# Interface swaps in a nanobody designed against a Rikenellaceae HEAT repeat protein

The target was a HEAT repeat domain-containing protein from Rikenellaceae, possibly a single domain of it. The site comprised its C-terminal helices and short tail.

Target sequence: MGTVKDTIHTTELDTAYLRGRQLLEKRKYAQALYVLHDYRDRNTAIALLSLGQDREALRILEALPATATSEYLRAIACSRLGRKAEGRRHFLEACRRDERMEYRAALDPEIDELLKN

Starting nanobody: QVQLQESGGGLVQAGGSLRLSCAASGTELIFSPSGWYRQAPGKERELVAGISLMRRTYYADSVKGRFTISRDNAKNTVYLQMNSLKPEDTAVYYCAVARGVSWLRESNYDYWGQGTQVTVSS

In silico complex, binder last:
Amino acid sequence: MGTVKDTIHTTELDTAYLRGRQLLEKRKYAQALYVLHDYRDRNTAIALLSLGQDREALRILEALPATATSEYLRAIACSRLGRKAEGRRHFLEACRRDERMEYRAALDPEIDELLKN
Amino acid sequence: QVQLQESGGGLVQAGGSLRLSCAASGTELIFSPSGWYRQAPGKERELVAGISLMRRTYYADSVKGRFTISRDNAKNTVYLQMNSLKPEDTAVYYCAVARGVSWLRESNYDYWGQGTQVTVSS
């Protein structure tokens, strides 16, 4: 039964994953989460954050490899959960890993809220 | 409550140097861009130098090469080193700290010091 899931596995070839990403682009977050739930990656966390499931999003993000994007999303999740000191550290780490995050953040009300005293 | 205290202003002869300091309390400057604005009598307030979260800097053309902004995170202080001063640099200098990440427009700055006078005599 070639149902061994490791024999065909890349996110670029996975049509269900691509559909989940298209649903995110169209802001259909509940449908996106339904498709993306078992992938438990950055896009799963984005769907969860967009639906206000911040604690579960953070649990996924904590299990992911640290990248500029995952640190940025952790900053937002932490901020929403009232953990601003932790969120600020993740935000600085995101910017350290990729300077473009500082420019992205200039347009982001979530980061304005995180940095507000 | 965020408070900014400037120091280091005064009277100096043209060609001289001054170092302005701005000590912040109620916020940590590692998380906020900072800047120095100045306002001469009868003129609009202008951004002289700014420093972003990751220490990228901006300088007005009129001061580039003569002024240096820096930030000491441990002392929670931002500095403006002003060299080769000219009478045209005479103004009240204000320390400002941004609300968020953006730092090149005056509207980005919510917190301001009271200002320190710099007077450059001929």

All structures and effects on binding were computed rather than measured. Numbering is sequential along each chain, not by an antibody scheme.

Initially, the binder's CDR1 met target R88, L92 and N117. CDR2 surrounded target E102 with polar bonds and rested on F91, C95 and Y103, while CDR3 placed V101 against target F91, E102, A105 and A106. Each variant was compared with the best design so far, termed the reference.

## I30T + R99G

These swaps were predicted to boost affinity, and both were carried forward. In CDR1, I30 had rested on target L92, which threonine only grazed. In CDR3, R99 had brushed target L115 and K116, and glycine brushed only L115. Binder V101 also lost target A106. Contacts did not explain the gain, although removing arginine may have eased crowding or repulsion near target K116.

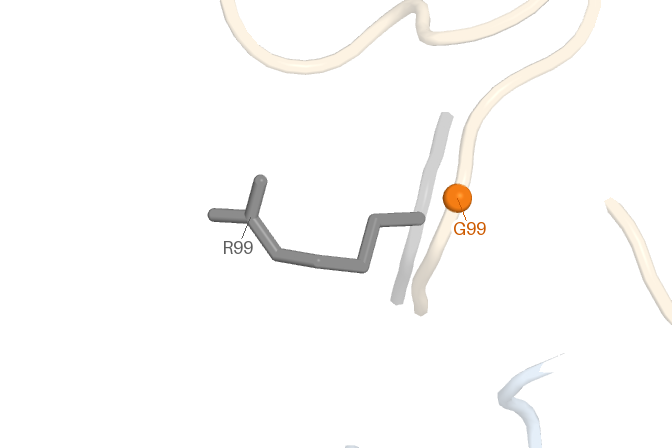
Binder swap R99G, with the old side chain gray and the new orange; target residues, blue in close-ups, are too distant to appear. Each close-up shows one of several predicted models, with close polar atoms joined by dashes; the text counts only contacts that most of the models share.

## F31G + G99A

The binder bearing F31G + G99A fell far below the reference in predicted binding. It could not be placed reliably, leaving its contacts unknown. F31 had lain against target R88 and L92, so losing that ring was a plausible cause, though inseparable from the methyl group added at binder position 99.

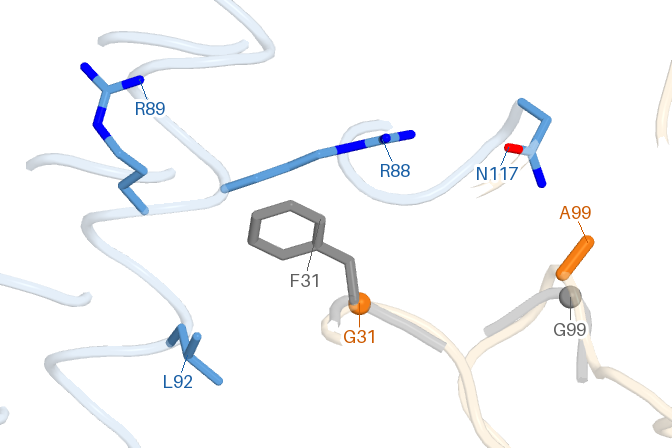
F31G + G99A laid onto the earlier pose, with target R88, R89, L92 and N117.

## G99W + Y111H

With G99W + Y111H, affinity was expected to decrease sharply. These CDR3 positions had only skimmed target L115 and N117, respectively, and the variant gave no dependable pose. Such light contacts explained little, but tryptophan may have been too bulky for the loop.

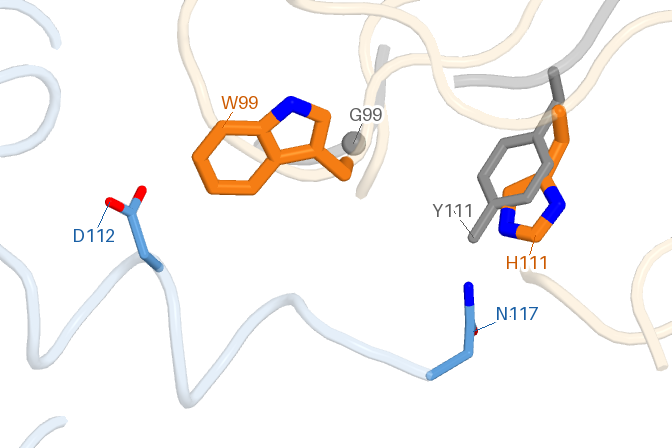
G99W + Y111H with target D112 and N117.

## G26L + V101L

This variant's affinity was estimated to be far lower than the reference's. Binder G26 had grazed target N117, and V101 had sat against target F91, E102 and A105. No trustworthy pose emerged after the swaps. Leucine may have overfilled the space at 101, or losing glycine may have distorted CDR1.

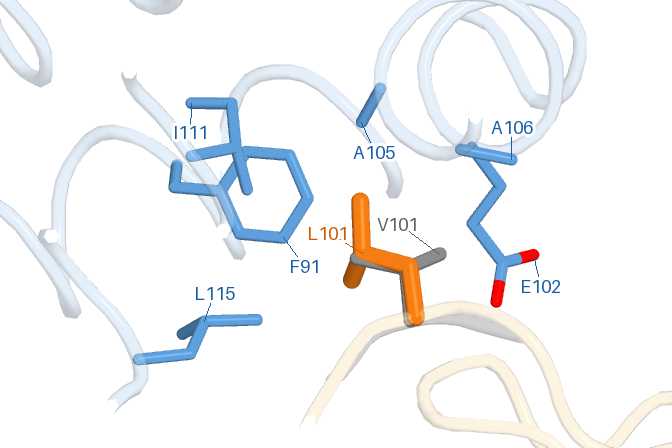
V101L laid onto the earlier pose, among target F91, E102, A105, A106, I111 and L115.

## G100K + V101A + N108D

These CDR3 swaps amounted to a large upgrade in predicted binding, and all were retained. A101 kept only target A105, while neighboring binder S102 gained target A106, suggesting that a smaller residue let the loop settle differently. Like glycine, K100 brushed target L115, but it also approached target D112, whose charge complements lysine. Binder position 108 had no persistent contact before or after. No swap could be credited alone.

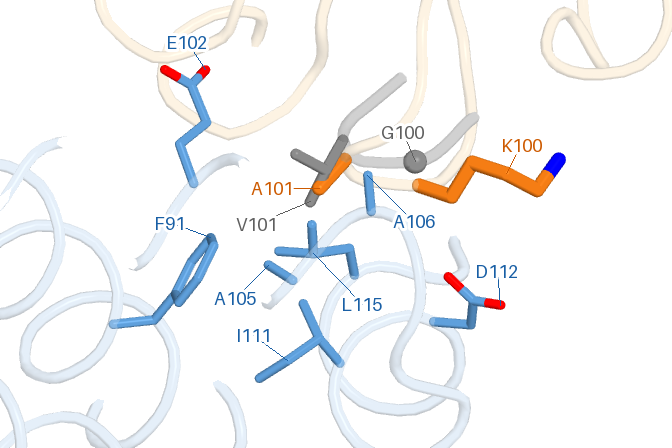
V101A + G100K with target residues including F91, A105, A106, D112 and L115.

## G26M + R56N + G99Y

This variant was modelled to bind much less tightly than the reference. In CDR2, R56 had formed a salt bridge with target E102 and both hydrogen-bonded to and leaned on target Y103. The shorter, neutral asparagine offered only a hydrogen bond to E102, a likely cost. M26 grazed target N117 as glycine had, while Y99 hydrogen-bonded to N117 and binder V2 lost contact with it.

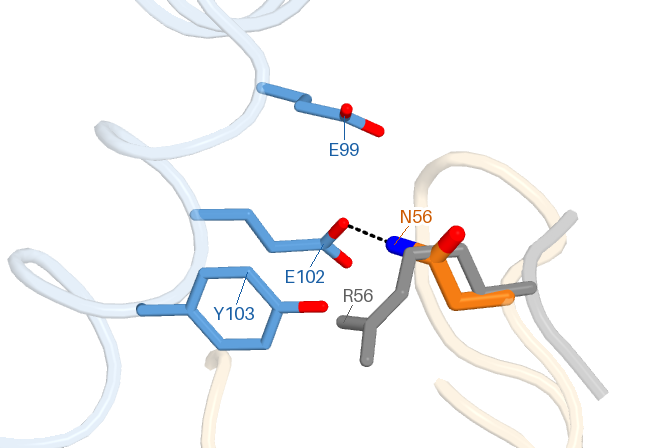
R56N with target E99, E102 and Y103.

## L53A + G99F

These swaps severely compromised predicted affinity. In CDR2, A53 preserved the backbone hydrogen bond to target E102 but gave up leucine's contact with target F91. Whereas G99 had skirted target D112, L115 and K116, F99 lay against target N117, which binder V2 again lost. The added ring may have disturbed the fit around the tail.

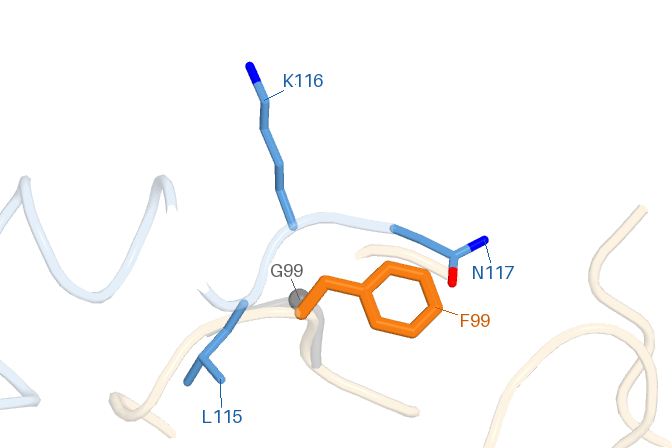
G99F with target L115, K116 and N117.

## K100R + A101P + Y111W

The binder bearing these CDR3 swaps was predicted to underperform the reference by a wide margin. P101 added target I111 and L115 to alanine's contact with A105. However, R100 retained only lysine's light touch on target D112, W111 merely grazed target N117 where tyrosine had packed, and binder V2 lost N117. Proline's rigidity or the looser tail contacts may have outweighed the extra packing.

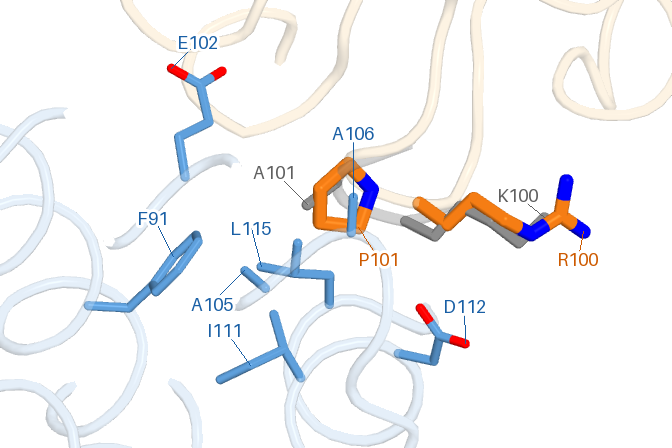
A101P + K100R with target residues including A105, I111, D112 and L115.

## E28D + L53V

With E28D + L53V, affinity was expected to increase, and this variant became the reference. Neither acid at CDR1 position 28 engaged the target steadily. V53 kept the backbone bond to target E102 but lost target F91, and binder V2 lost target N117. The contacts did not account for the improvement, but suggested that those same losses were insufficient to explain the L53A + G99F result.

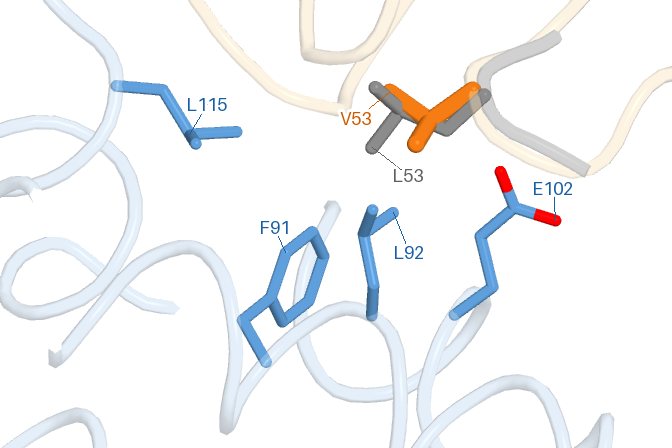
L53V with target F91, L92, E102 and L115.

## G99V + Y111R

This variant's estimated affinity was lower than the reference's. V99 made the same glancing contacts as glycine with target D112, L115 and K116, whereas R111 lost tyrosine's packing against target N117. A flexible cation may suit the tail less than a flat ring, and valine may have restricted the backbone.

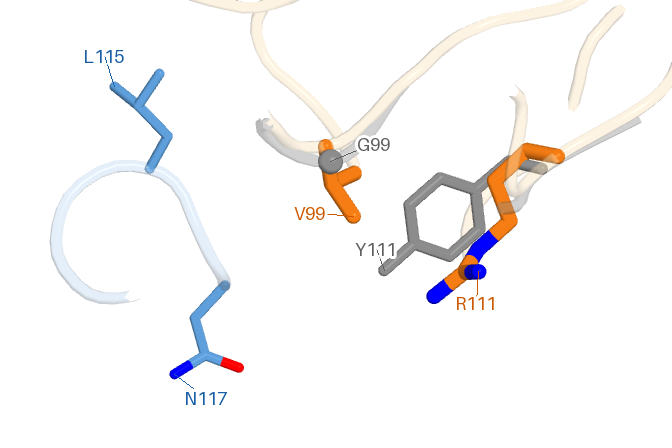
G99V + Y111R with target L115 and N117.

## G26Y + A101Q

This pair represented a major downgrade in predicted binding. G26 had lightly met target N117 and A101 had fitted against target A105, but the variant's placement was uncertain. As with G26L + V101L, both positions grew, so crowding at either was possible.

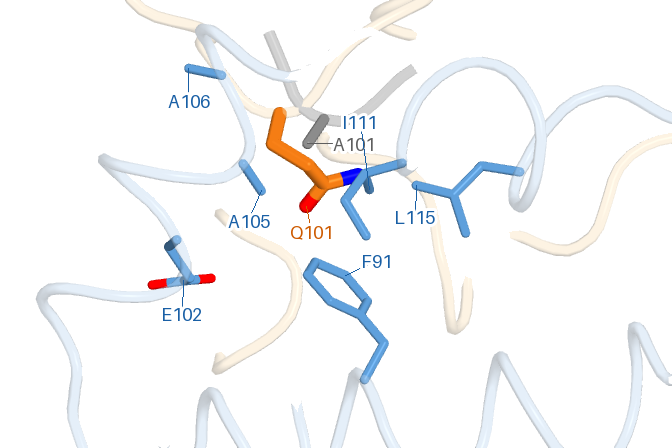
A101Q with target F91, E102, A105, A106, I111 and L115.

## T30I + G99Q + A101V

This variant was computed to bind far less tightly than the reference. I30 regained packing on target L92, Q99 pressed on target K116 and N117, and V101 reached beyond target A105 to F91, E102 and A106. Yet binder T27 lost its hydrogen bond to N117, and binder S102 lost A106. The larger side chains appeared to displace useful interactions.

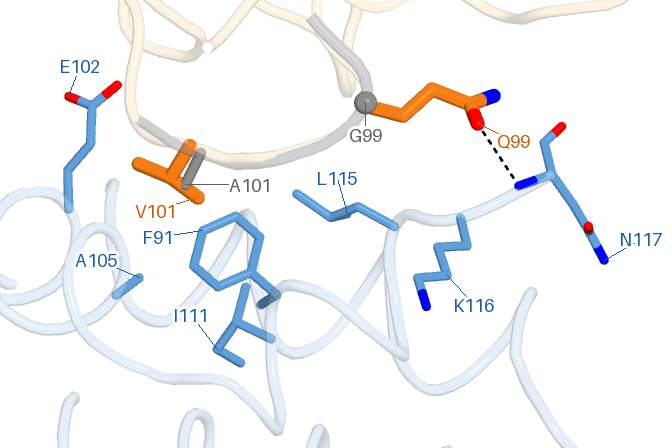
A101V + G99Q with target residues including F91, A105, K116 and N117.

## G99Q + A101V

These two swaps also greatly reduced predicted affinity, so the preceding loss did not require T30I. Q99 hydrogen-bonded to target N117, and V101 again spread over target F91, E102, A105 and A106. The same binder T27 and S102 contacts disappeared, supporting displacement without separating the two swaps.

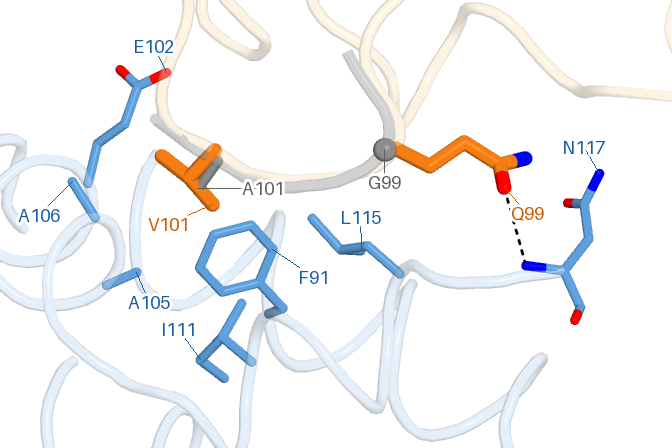
A101V + G99Q with target residues including F91, A105, A106 and N117.

## T30E + V53P + M54F

The binder carrying these swaps trailed far behind the reference in predicted affinity. V53 and M54 had both made backbone hydrogen bonds to target E102, and both bonds vanished. Proline, which only brushed target L92, has no backbone NH to donate, offering a likely explanation. F54 kept packing on target C95 and E102 and traded R96 for F91 and L92. Binder E30 pressed closer to L92, and binder R56 added packing on E102, without making up the loss.

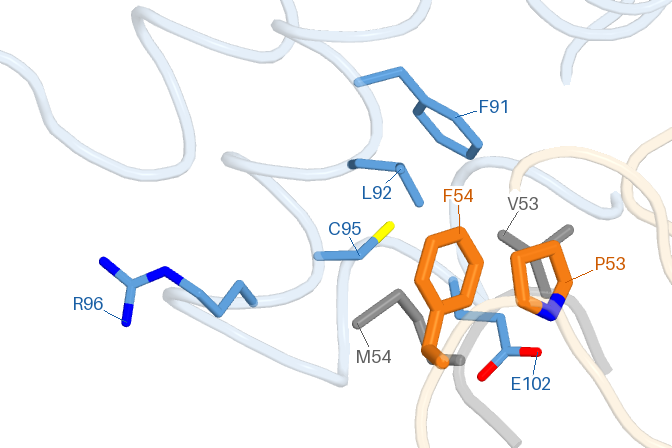
M54F + V53P with target F91, L92, C95, R96 and E102.

## T30E + K100G

With T30E + K100G, affinity was expected to drop steeply. In this reference K100 packed against target D112, whereas glycine only skimmed D112 and L115. E30 lay on target L92, which threonine had grazed. Either losing a complementary charge or placing an acid against leucine could have been responsible.

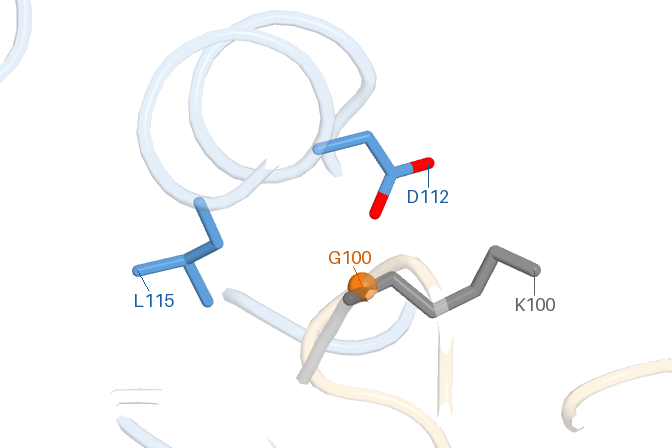
K100G with target D112 and L115.

## F31Y + A101V

This variant's affinity was estimated to be far below the reference's. Y31 preserved phenylalanine's contacts with target R88 and L92. V101 added target F91, A106, I111 and L115, but binder S102 again lost A106. That recurring pattern pointed toward valine, although a cost from tyrosine's hydroxyl could not be excluded.

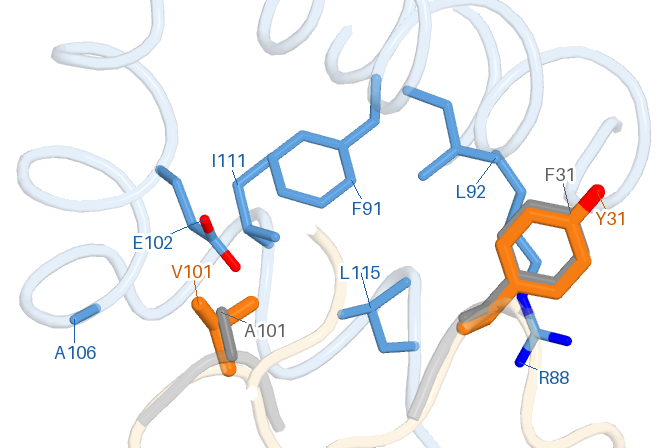
A101V + F31Y with target residues including R88, F91, L92, A106 and L115.

## Final design

The best design combined E28D + I30T + L53V + R99G + G100K + V101A + N108D. Its predicted binding was far better than the starting nanobody's, and its interface was modelled with confidence.

Final sequence: QVQLQESGGGLVQAGGSLRLSCAASGTDLTFSPSGWYRQAPGKERELVAGISVMRRTYYADSVKGRFTISRDNAKNTVYLQMNSLKPEDTAVYYCAVAGKASWLRESDYDYWGQGTQVTVSS

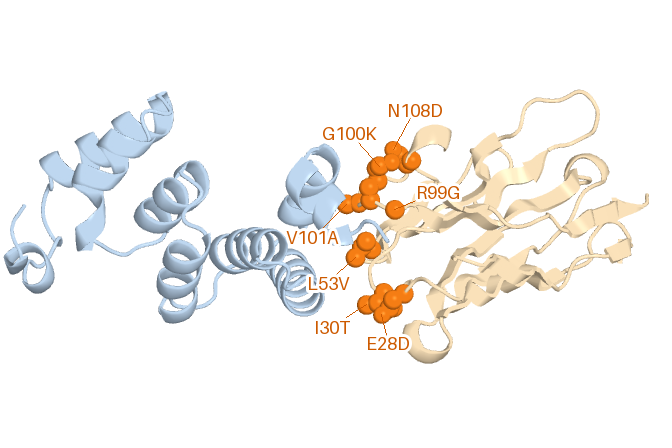
The final complex, with the target pale blue, the binder pale orange and side chains differing from the start as orange spheres.

## What the target wants from a binder

Because swaps were made in groups, preferences at single positions remained inferences. The predictions favored a CDR2 organized around target E102, with hydrogen bonds from S52 and the backbones of V53 and M54. Binder R56 supplied a long cation for target E99 and E102 and rested on Y103, while binder M54 covered target C95 and R96. In CDR1, aromatic F31 lay on target R88 and L92, and polar T27 joined CDR3's aromatic Y111 in holding target N117.

In CDR3, the predictions favored glycine at 99, lysine at 100 beside target D112, and small A101 and S102 against target A105 and A106. They disfavored variants that enlarged binder position 26, 99 or 101, put proline at 53 or glutamate at 30, or replaced F31, R56, K100 or Y111. Extra packing repeatedly accompanied weaker predicted binding, suggesting that a compact CDR3 suited this site better than one with more contacts.